Mutations in an antibody Fv modelled against RimP

The target is ribosome maturation factor RimP from Saccharopolyspora erythraea.

Target sequence: MSSPPRGEVAARLEPVVAEAVSAAGFDLEELDVQQAGRRRLVKVVVDAEEGVGLDEISEISRAVSKVLDAHEHVLAGSYTLEVTSPGVDRPLTRPRHWRRARYRLVRVRLADGSDLVVRVGEADDEGVVVLADGEIRTLAYRDVERAVVEVEFQQPPAEDLVRLERAADGAPERGGDRGDTEESR

Starting Fv, numbered sequentially along each chain: VH: QVQLQQSGAEVKKPGESLKISCKGSGYNVNDFFIGWVRQMPGKGLEWMGIIAPGNSVTRYSPSFQGQVTISADKSISTAYMQWSSLKASDTAMYYCARIPKWLNLLFGPSSEENRVIWGQGTMVTVSS VL: DIQMTQSPSTLSASVGDRVTITCRASQSIDKYLAWYQQKPGKAPKLLIYQASTLASGVPSRFSGSESGTEFTLTISSLQPDDFATYYCQQTYSYSRTFGQGTKLEIK

Co-folded model of the target and the binder:
């Protein structure tokens, strides 16, 4: 009798793992179950608005381990648990993802087929303020086809972060005529 | 315990290839970069390059571009440095270091979780 | 590439002395500078990051400051354990350049 399919095991575990992660104050982003030799490898990806550190990973690992131990029947044997936070390759598809990406550099494909690299500012439920090619813009999520965080080995310029903070209070006007106005406010 | 364990000392001849390793443990590999540093005998520290192990994106210091290959295998939390043809001038101590992602320093947890961790070093001796 | 010019190359001092080591960047690097201590045969140890933030477990006699492109490491009262080589490192760009080092020797 072959072992249950990995997707079936993950589907059975997801509710109880999500509950344990949520009770610890975090969000379950992904649950995957793989076969690693004679053991199952349970991969849990977690996230939070402020990010996830090593102490939080340890806390979550302990909580999830208790849940998995109580469900050994579903795992059909021993397991190895890995708890991680999201990687750079995951698309930004929810407003929460954009809020968590604040100040990061993001590569964006727009629905009109154009490509941008932007630095992320304040996000709300409908869109996000960005700095692109030296200019502040607001992107509506509906106009974004794909967005992925860039790997950035260097610190962002402090000047750019200040601009993004200020722009959150004064997002560019939609449809307004600004041709002749040079007012400092 | 957070650790970086480097492979053992190497004695090689000019023209030979070499791959040395840096295995991380006790932390989430997705939260950090791995950097490589050279120290020639009696000389200062030289930054060689950096890798994001999660997707193997690399950047080299200009003086090391094309001189070595930095790579990683995220499944075993290991970064590598590789020479295709060693020179006597490659004789040095090579360190790896775990580098926190810069945004974690701005918004992240305590300095203890984001501390820079160094491997013990791999001495590479290249002589005829 | 960003050059880091560190001075002095060698510094002789006695236990209890206040010592100062400086590092100048060839361009603005904001606050993104680290200070390292290294003893013979050992890996470098981070002392200070972001110019002035003390790393965990580092004694408070170590401090860092900045003025423009000039950065300073100060040891307020030198202890026997402090005789070592010190390096600055810019952490602004991915080339993360080190200064040439300052050997702090017992007088």
């Amino acid at each position: 009798m072959s072992s249950p399919p990995r997707g079936e095991v993950a589907a059975r575990l997801e509710p109880v793992v999500a509950e344990a992660v949520s009770a610890a104050g975090f969000d379950l982003e992904e649950l995957d179950v793989q076969q690693a030799g004679r053991r199952r490898l349970v991969k849990v990806v977690v996230d939070a608005e402020e990010g996830v550190g090593l102490d939080e990973i340890s806390e979550i690992s302990r909580a999830v381990s208790k849940v998995l131990d109580a469900h050994e029947h579903v795992l059909a044997g021993s397991y190895t648990l890995e708890v991680t936070s999201p990687g750079v390759d995951r698309p930004l598809t929810r407003p929460r993802h954009w809020r968590r990406a604040r100040y990061r550099l993001v590569r964006v494909r727009l629905a009109d087929g154009s490509d941008l690299v932007v630095r992320v500012g304040e996000a709300d439920d409908e869109g996000v303020v960005v700095l692109a090619d030296g200019e502040i813009r607001t992107l509506a999520y509906r106009d974004v086809e794909r967005a992925v965080v860039e790997v950035e080995f260097q610190q962002p310029p402090a000047e750019d972060l200040v601009r993004l903070e200020r722009a959150a209070d004064g997002a560019p006007e939609r449809g307004g005529d600004r041709g002749d106005t040079e007012e400092s406010r | 315990q957070v650790q970086l364990q480097q492979s053992g000392a190497e004695v090689k001849k000019p023209g030979e290839s070499l791959k040395i390793s840096c295995k991380g443990s006790g932390y989430n590999v997705n939260d950090f970069f791995i950097g490589w540093v050279r120290q020639m005998p009696g000389k200062g520290l030289e930054w060689m390059g950096i890798i994001a192990p999660g997707n193997s994106v690399t950047r080299y210091s200009p003086s090391f571009q094309g001189q070595v290959t930095i790579s990683a295998d995220k499944s075993i939390s290991t970064a590598y440095m590789q020479w295709s043809s060693l020179k006597a001038s490659d004789t040095a101590m090579y360190y790896c270091a775990r580098i926190p992602k810069w945004l974690n320093l701005l918004f992240g947890p305590s300095s203890e979780e984001n501390r820079v961790i160094w491997g013990q070093g791999t001495m590479v001796t290249v002589s005829s | 590439d960003i050059q880091m010019t560190q001075s002095p190359s060698t510094l002789s001092a006695s236990v209890g002395d206040r010592v100062t080591i400086t590092c100048r960047a060839s361009q603005s690097i904001d606050k993104y500078l680290a200070w390292y201590q290294q003893k013979p045969g050992k890996a470098p140890k981070l002392l200070i990051y972001q110019a002035s933030t003390l790393a965990s477990g580092v004694p408070s006699r170590f401090s860092g400051s900045e003025s423009g492109t000039e950065f300073t490491l100060t040891i307020s009262s030198l202890q026997p354990d402090d005789f070592a080589t010190y390096y600055c490192q810019q952490t602004y760009s991915y080339s993360r350049t080190f200064g040439q080092g300052t050997k702090l020797e017992i007088k």

All structures and changes in binding described here are computed predictions, not measurements.

Heavy-chain Tyr27Ser with Asn55Phe is predicted to bind less well than the starting design, which remains the current lead. Tyr27 in CDR-H1 originally grazes target Leu54, and Asn55 in CDR-H2 packs against target Val88. The mutant has no reliable pose, so neither mutation can be singled out.

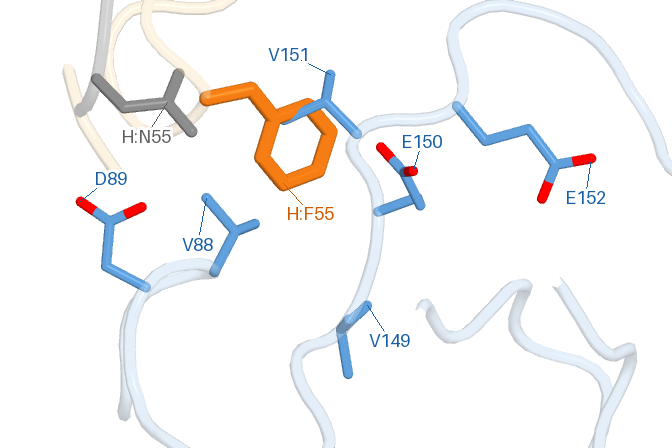
Heavy-chain Asn55Phe overlaid on the earlier pose near target Val88, Asp89 and Val151, with the old side chain gray, the new one orange and target residues blue. Here and below, any dashes link polar atoms that lie close in one sampled model; some don't hold up in repeat predictions, and the text doesn't count them.

Heavy-chain Arg59His with light-chain Ser93Asn weakens predicted binding. In the lead, Arg59 lies against target Phe153 and Ser93 brushes target Gln154. Histidine may lack the reach to cover the ring, but the pose is too uncertain to tell.

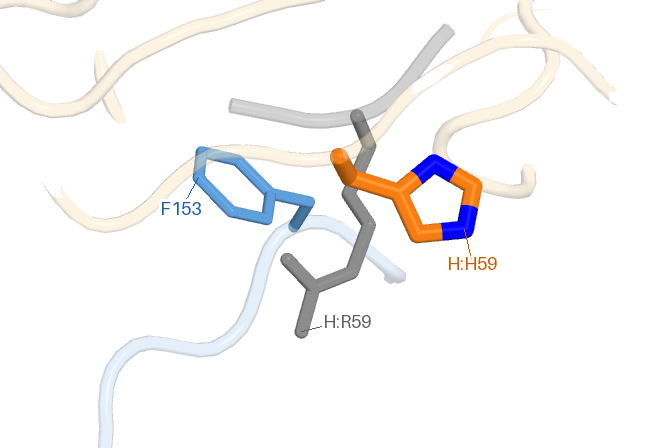
Heavy-chain Arg59His beside target Phe153.

The heavy-chain Tyr27Val and Asn55Leu mutant is expected to bind about as strongly as the lead, and is not kept. It adopts a different pose, in which Val27 has no stable contact and Leu55 leaves target Val88 to skim Ile57, Thr84 and Ser85. The tie therefore says little about tolerance in the original pose.

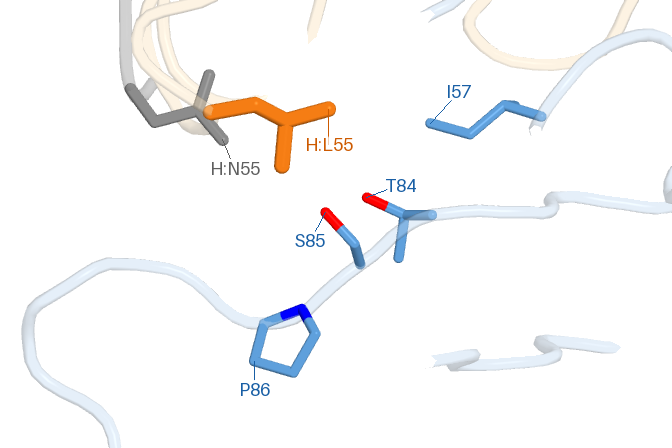
Heavy-chain Asn55Leu near target Ile57, Thr84 and Ser85, with the old binder overlaid on the new pose.

Comparing heavy-chain Phe33Ile with the lead, the predicted advantage goes to the lead. Phe33 in CDR-H1 packs on target Val151 and Phe153, whereas the mutant cannot be placed with confidence. Isoleucine is also hydrophobic, which suggests that the ring's size and flat shape matter.

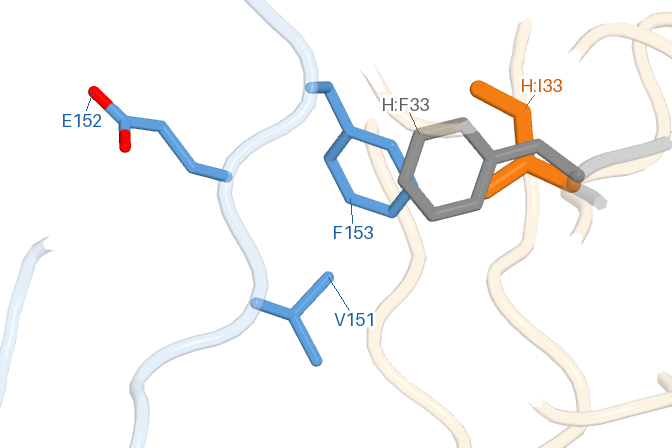
Heavy-chain Phe33Ile overlaid on the earlier pose near target Val151, Glu152 and Phe153.

Heavy-chain Leu103Tyr with light-chain Tyr92Lys strengthens predicted binding, and this mutant becomes the current lead. Leu103 in CDR-H3 packs on target Tyr103 and Arg104; its replacement keeps the Arg104 contact and hydrogen-bonds to the backbone of target Arg100, which a leucine side chain cannot do. In CDR-L3, glancing contacts with target Gln154 and Gln155 give way to a backbone-to-backbone hydrogen bond with Gln155, which does not use the lysine's charge. Heavy-chain Trp102 also leaves target Gln154, packs on target Tyr103 and hydrogen-bonds to Glu152. Either mutation could be responsible.

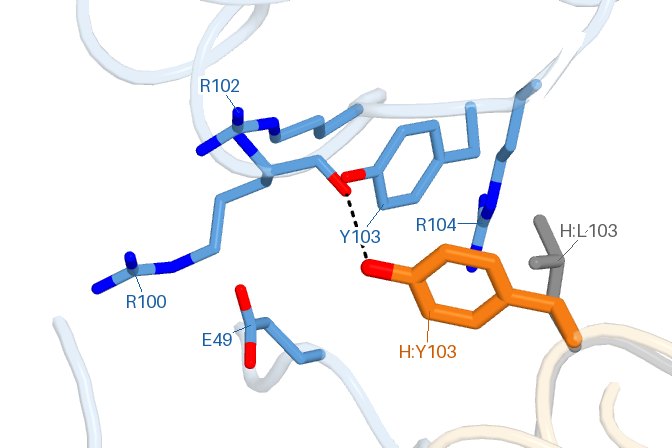
Heavy-chain Leu103Tyr near target Arg100, Tyr103 and Arg104.

The heavy-chain Phe33Tyr and Val57Ala mutant is expected to bind less strongly than the lead. The pose shifts, and Tyr33 trades packing on target Glu152 for a hydrogen bond to its backbone, while retaining Val151 and Phe153. In CDR-H2, Val57 covers both of these hydrophobic residues, but Ala57 reaches only Val151. The new bond apparently does not offset the disturbed packing.

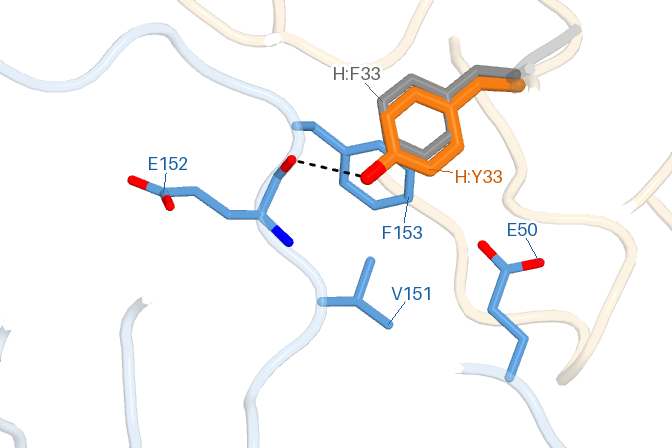
Heavy-chain Phe33Tyr near target Val151, Glu152 and Phe153, with the old binder overlaid on the new pose.

Heavy-chain Val57Ala with Glu113Gln roughly ties with the lead in predicted binding, and is not kept. Here Ala57 retains both target Val151 and Phe153. Gln113 packs on target Gly53, where the glutamate has no stable contact, and heavy-chain Asn28 gains a hydrogen bond to target Ser85. This hints that Tyr33 causes the preceding loss, although Gln113 could be masking a cost of alanine.

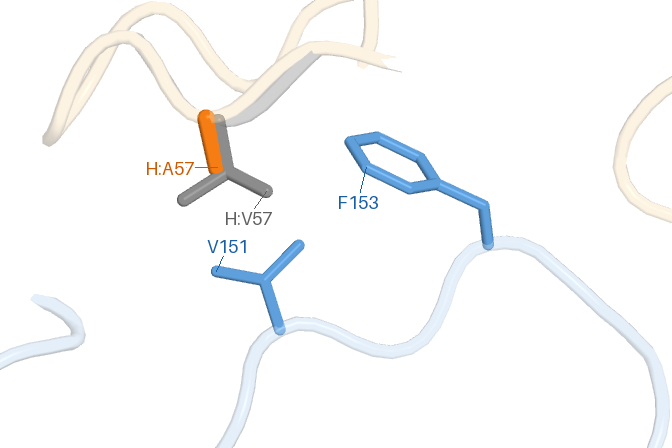
Heavy-chain Val57Ala beside target Val151 and Phe153.

Heavy-chain Ala52Ile with light-chain Tyr32Gln greatly weakens predicted binding. In the lead, Ala52 sits against target Val151 and Phe153, and Tyr32 packs on target Gln155. No dependable pose emerges. Crowding by isoleucine and loss of the tyrosine ring are both plausible causes.

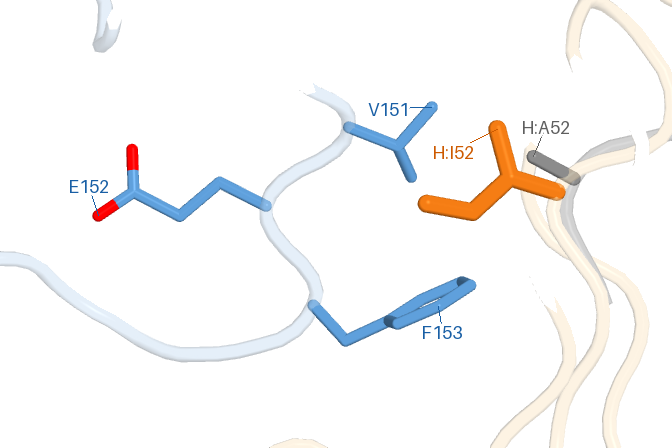
Heavy-chain Ala52Ile overlaid on the earlier pose near target Val151, Glu152 and Phe153.

The heavy-chain Asp31Gln and Trp102Lys mutant is expected to bind far less strongly. Asp31 has no stable contact, whereas Trp102 packs on target Tyr103, Glu152 and Pro156 and hydrogen-bonds to Glu152. The mutant's pose is unreliable, but losing the broad indole ring is the likelier cause.

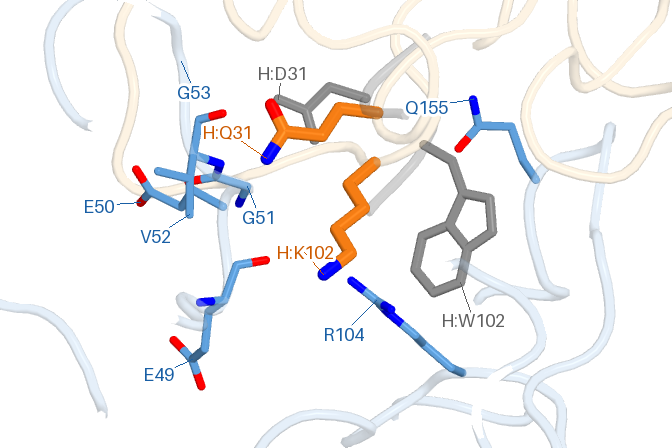
Heavy-chain Trp102Lys and Asp31Gln overlaid on the earlier pose near target Glu49 to Gly53, Arg104 and Gln155.

Comparing heavy-chain Asp31Glu with the lead, the predicted advantage goes to the mutant, which becomes the current lead. Glu31 packs on target Glu50, where aspartate makes no lasting contact. Since the charge is unchanged, the extra methylene probably supplies useful reach. Heavy-chain Asn30 also gains packing on target Val88, and heavy-chain Tyr103 on target Tyr103.

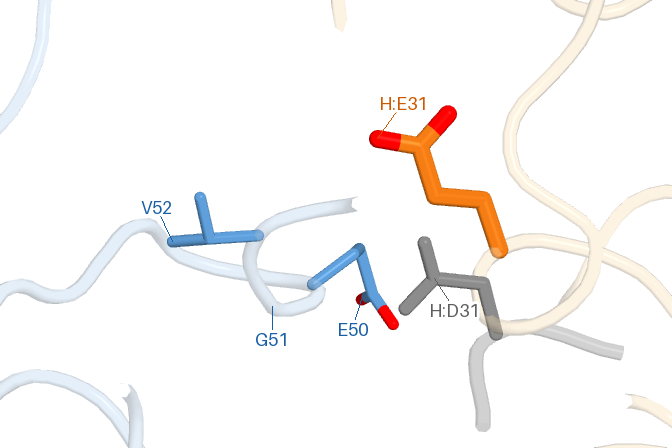
Heavy-chain Asp31Glu beside target Glu50, Gly51 and Val52.

Heavy-chain Asn55Glu with Thr58Ser leaves predicted binding about the same, and the lead stands. Glu55 keeps target Val88 and adds Val151, but loses asparagine's hydrogen bond to Asp89, as expected of a carboxylate that cannot donate one. Position 58 grazes target Phe153 either way. Heavy-chain Phe33 and Tyr103 lose some packing, so gains and losses may cancel.

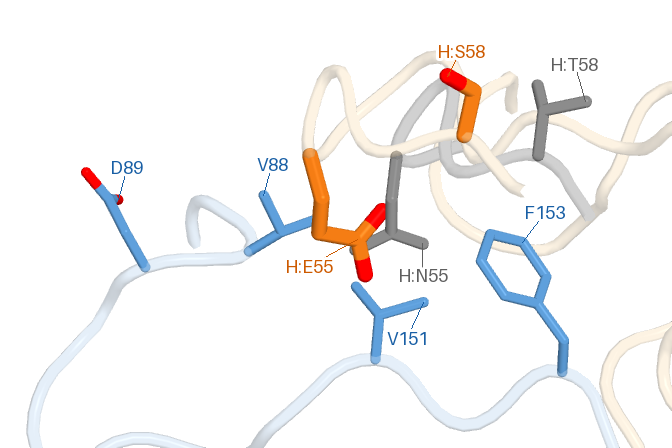
Heavy-chain Asn55Glu and Thr58Ser near target Val88, Asp89, Val151 and Phe153.

The heavy-chain Phe107Leu and light-chain Asp30Tyr mutant is expected to bind less strongly. Leu107 in CDR-H3 packs on target Tyr103 as phenylalanine does, while Tyr30 loses aspartate's faint contact with target Ala158. Heavy-chain Trp102 gains target Arg104, but heavy-chain Tyr103 loses target Tyr103. These small changes do not clearly explain the result.

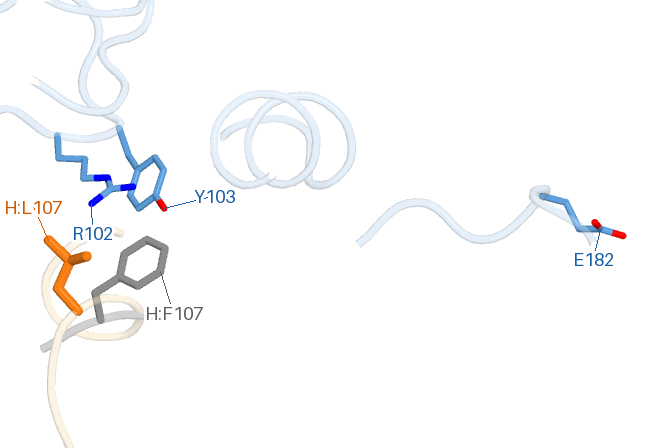
Heavy-chain Phe107Leu near target Arg102, Tyr103 and Glu182.

Heavy-chain Asn104Arg with Gly108Asn has the predicted advantage over the lead and replaces it. Asn104 only brushes target Glu50, while arginine extends lightly along Glu50 to Gly53. Asn108 also grazes Glu50, where glycine has no stable contact. Heavy-chain Glu31 gains packing on target Gly51 and a hydrogen bond to the Val52 backbone, and heavy-chain Asn28 bonds to target Ser85, although heavy-chain Phe33 and Tyr103 lose some packing. A positive charge plausibly suits this acidic loop, but no salt bridge appears and neither mutation is tested alone.

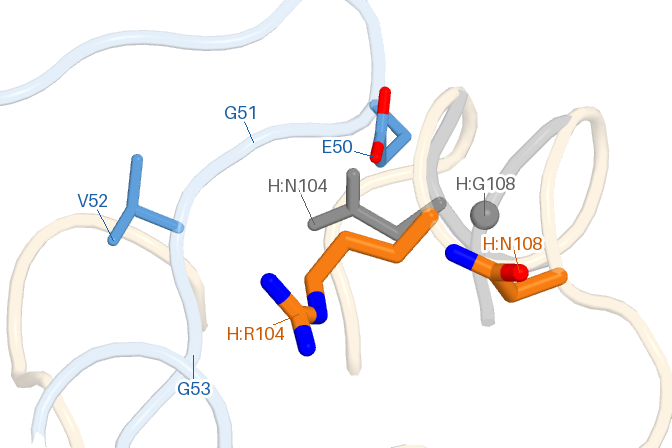
Heavy-chain Asn104Arg and Gly108Asn near target Glu50 to Gly53, with the old binder overlaid on the new pose.

Heavy-chain Phe107Tyr weakens predicted binding. Phe107 now packs on target Glu49 and Glu50, and tyrosine does the same. However, heavy-chain Glu31 loses its packing and hydrogen bond with target Val52, and heavy-chain Tyr103 loses target Glu50. The added hydroxyl seems to unsettle neighbouring contacts without forming a bond to the target.

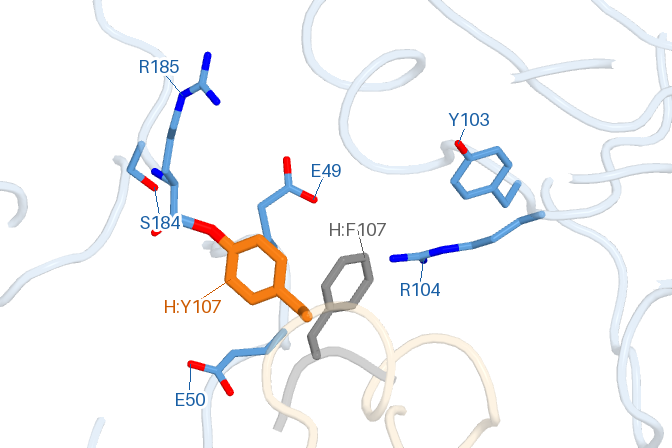
Heavy-chain Phe107Tyr near target Glu49, Glu50, Tyr103 and Arg104.

The heavy-chain Tyr103Leu and Arg104Leu mutant is expected to bind far less strongly. Leu103 keeps target Arg104 but loses Glu50, and Leu104 gives up arginine's light contacts along the loop. Heavy-chain Asn28, Asn30 and Glu31 also lose contacts with target Val52, Val88 and Gly51, respectively. Two leucines appear poorly matched to this charged surface, though their separate costs are unknown.

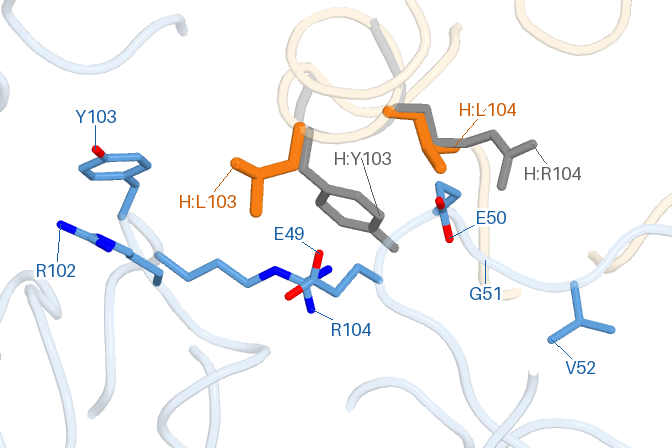
Heavy-chain Tyr103Leu and Arg104Leu near target Glu49 to Val52 and Arg104.

Comparing heavy-chain Asn30Tyr with the lead, the predicted advantage goes to the lead. Tyrosine retains asparagine's packing on target Val88 and adds Gly87, but neighbouring heavy-chain Glu31 stops packing on target Val52. The bulkier ring may displace CDR-H1.

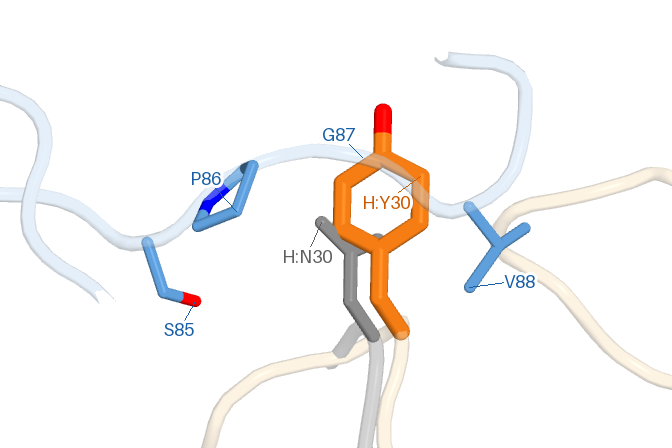
Heavy-chain Asn30Tyr beside target Ser85 to Val88.

Heavy-chain Tyr27Lys with light-chain Ser93Asn greatly weakens predicted binding. The pose shifts, with Lys27 grazing target Glu56 instead of Leu54, and Asn93 packing on target Gln154, which serine only brushes. Light-chain Tyr32 and heavy-chain Trp102 and Tyr103 gain contacts. However, heavy-chain Asn28 loses its hydrogen bonds to target Val52 and Ser85, and heavy-chain Asn30 loses target Val88. Loosening of CDR-H1 may outweigh the gains, but either mutation could cause it.

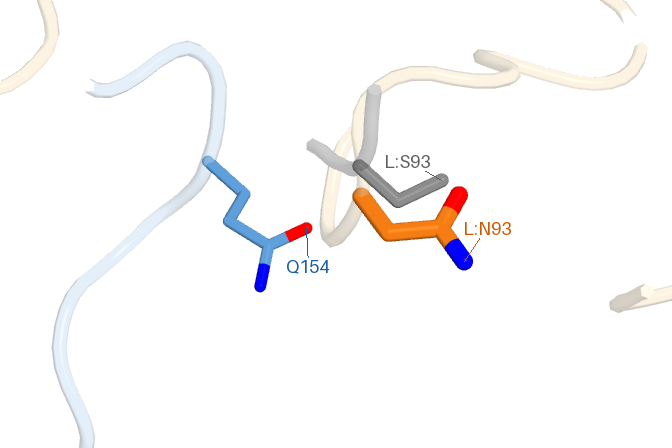
Light-chain Ser93Asn beside target Gln154.

The best design carries heavy-chain Asp31Glu, Leu103Tyr, Asn104Arg and Gly108Asn, plus light-chain Tyr92Lys. It has a confidently modelled interface and is predicted to bind far better than the start.

Final sequence: VH: QVQLQQSGAEVKKPGESLKISCKGSGYNVNEFFIGWVRQMPGKGLEWMGIIAPGNSVTRYSPSFQGQVTISADKSISTAYMQWSSLKASDTAMYYCARIPKWYRLLFNPSSEENRVIWGQGTMVTVSS VL: DIQMTQSPSTLSASVGDRVTITCRASQSIDKYLAWYQQKPGKAPKLLIYQASTLASGVPSRFSGSESGTEFTLTISSLQPDDFATYYCQQTKSYSRTFGQGTKLEIK

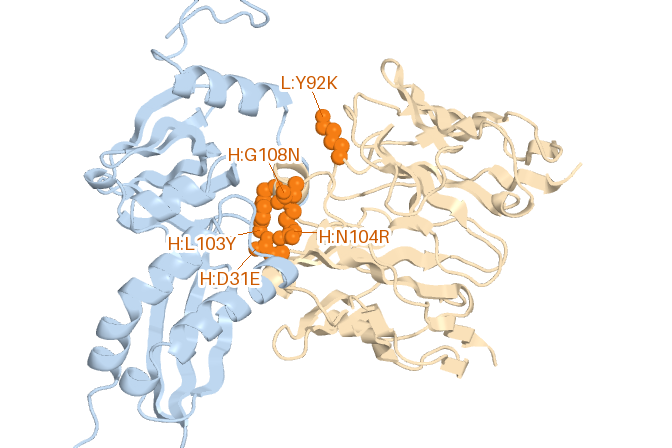
The final complex, with the target pale blue, the binder pale orange and side chains that differ from the start as orange spheres.

The predictions favor close hydrophobic packing around target Val151 and Phe153, provided by heavy-chain Phe33, Ile50, a small Ala52, Val57 and the long Arg59, with light-chain Tyr94. They favor aromatics at heavy-chain Trp102, Tyr103 and Phe107, spanning target Glu49, Glu50, Tyr103, Arg104, Glu152 and Pro156. Light-chain Tyr32 and the backbone of Lys92 hold target Gln155. The target loops at Glu50 to Gly53 and Ser85 to Asp89 appear to suit polar residues: heavy-chain asparagines at 28, 30 and 55, glutamate rather than aspartate at 31, and Arg104 together with Asn108.

The predictions disfavor heavy-chain isoleucine at 33, tyrosine at 30 or 107, and paired leucines at 103 and 104. Less certainly, because the evidence comes from double mutants, they argue against enlarging heavy-chain Ala52 or replacing Trp102. An added contact tends not to help when it costs CDR-H1 its hold on target Val52.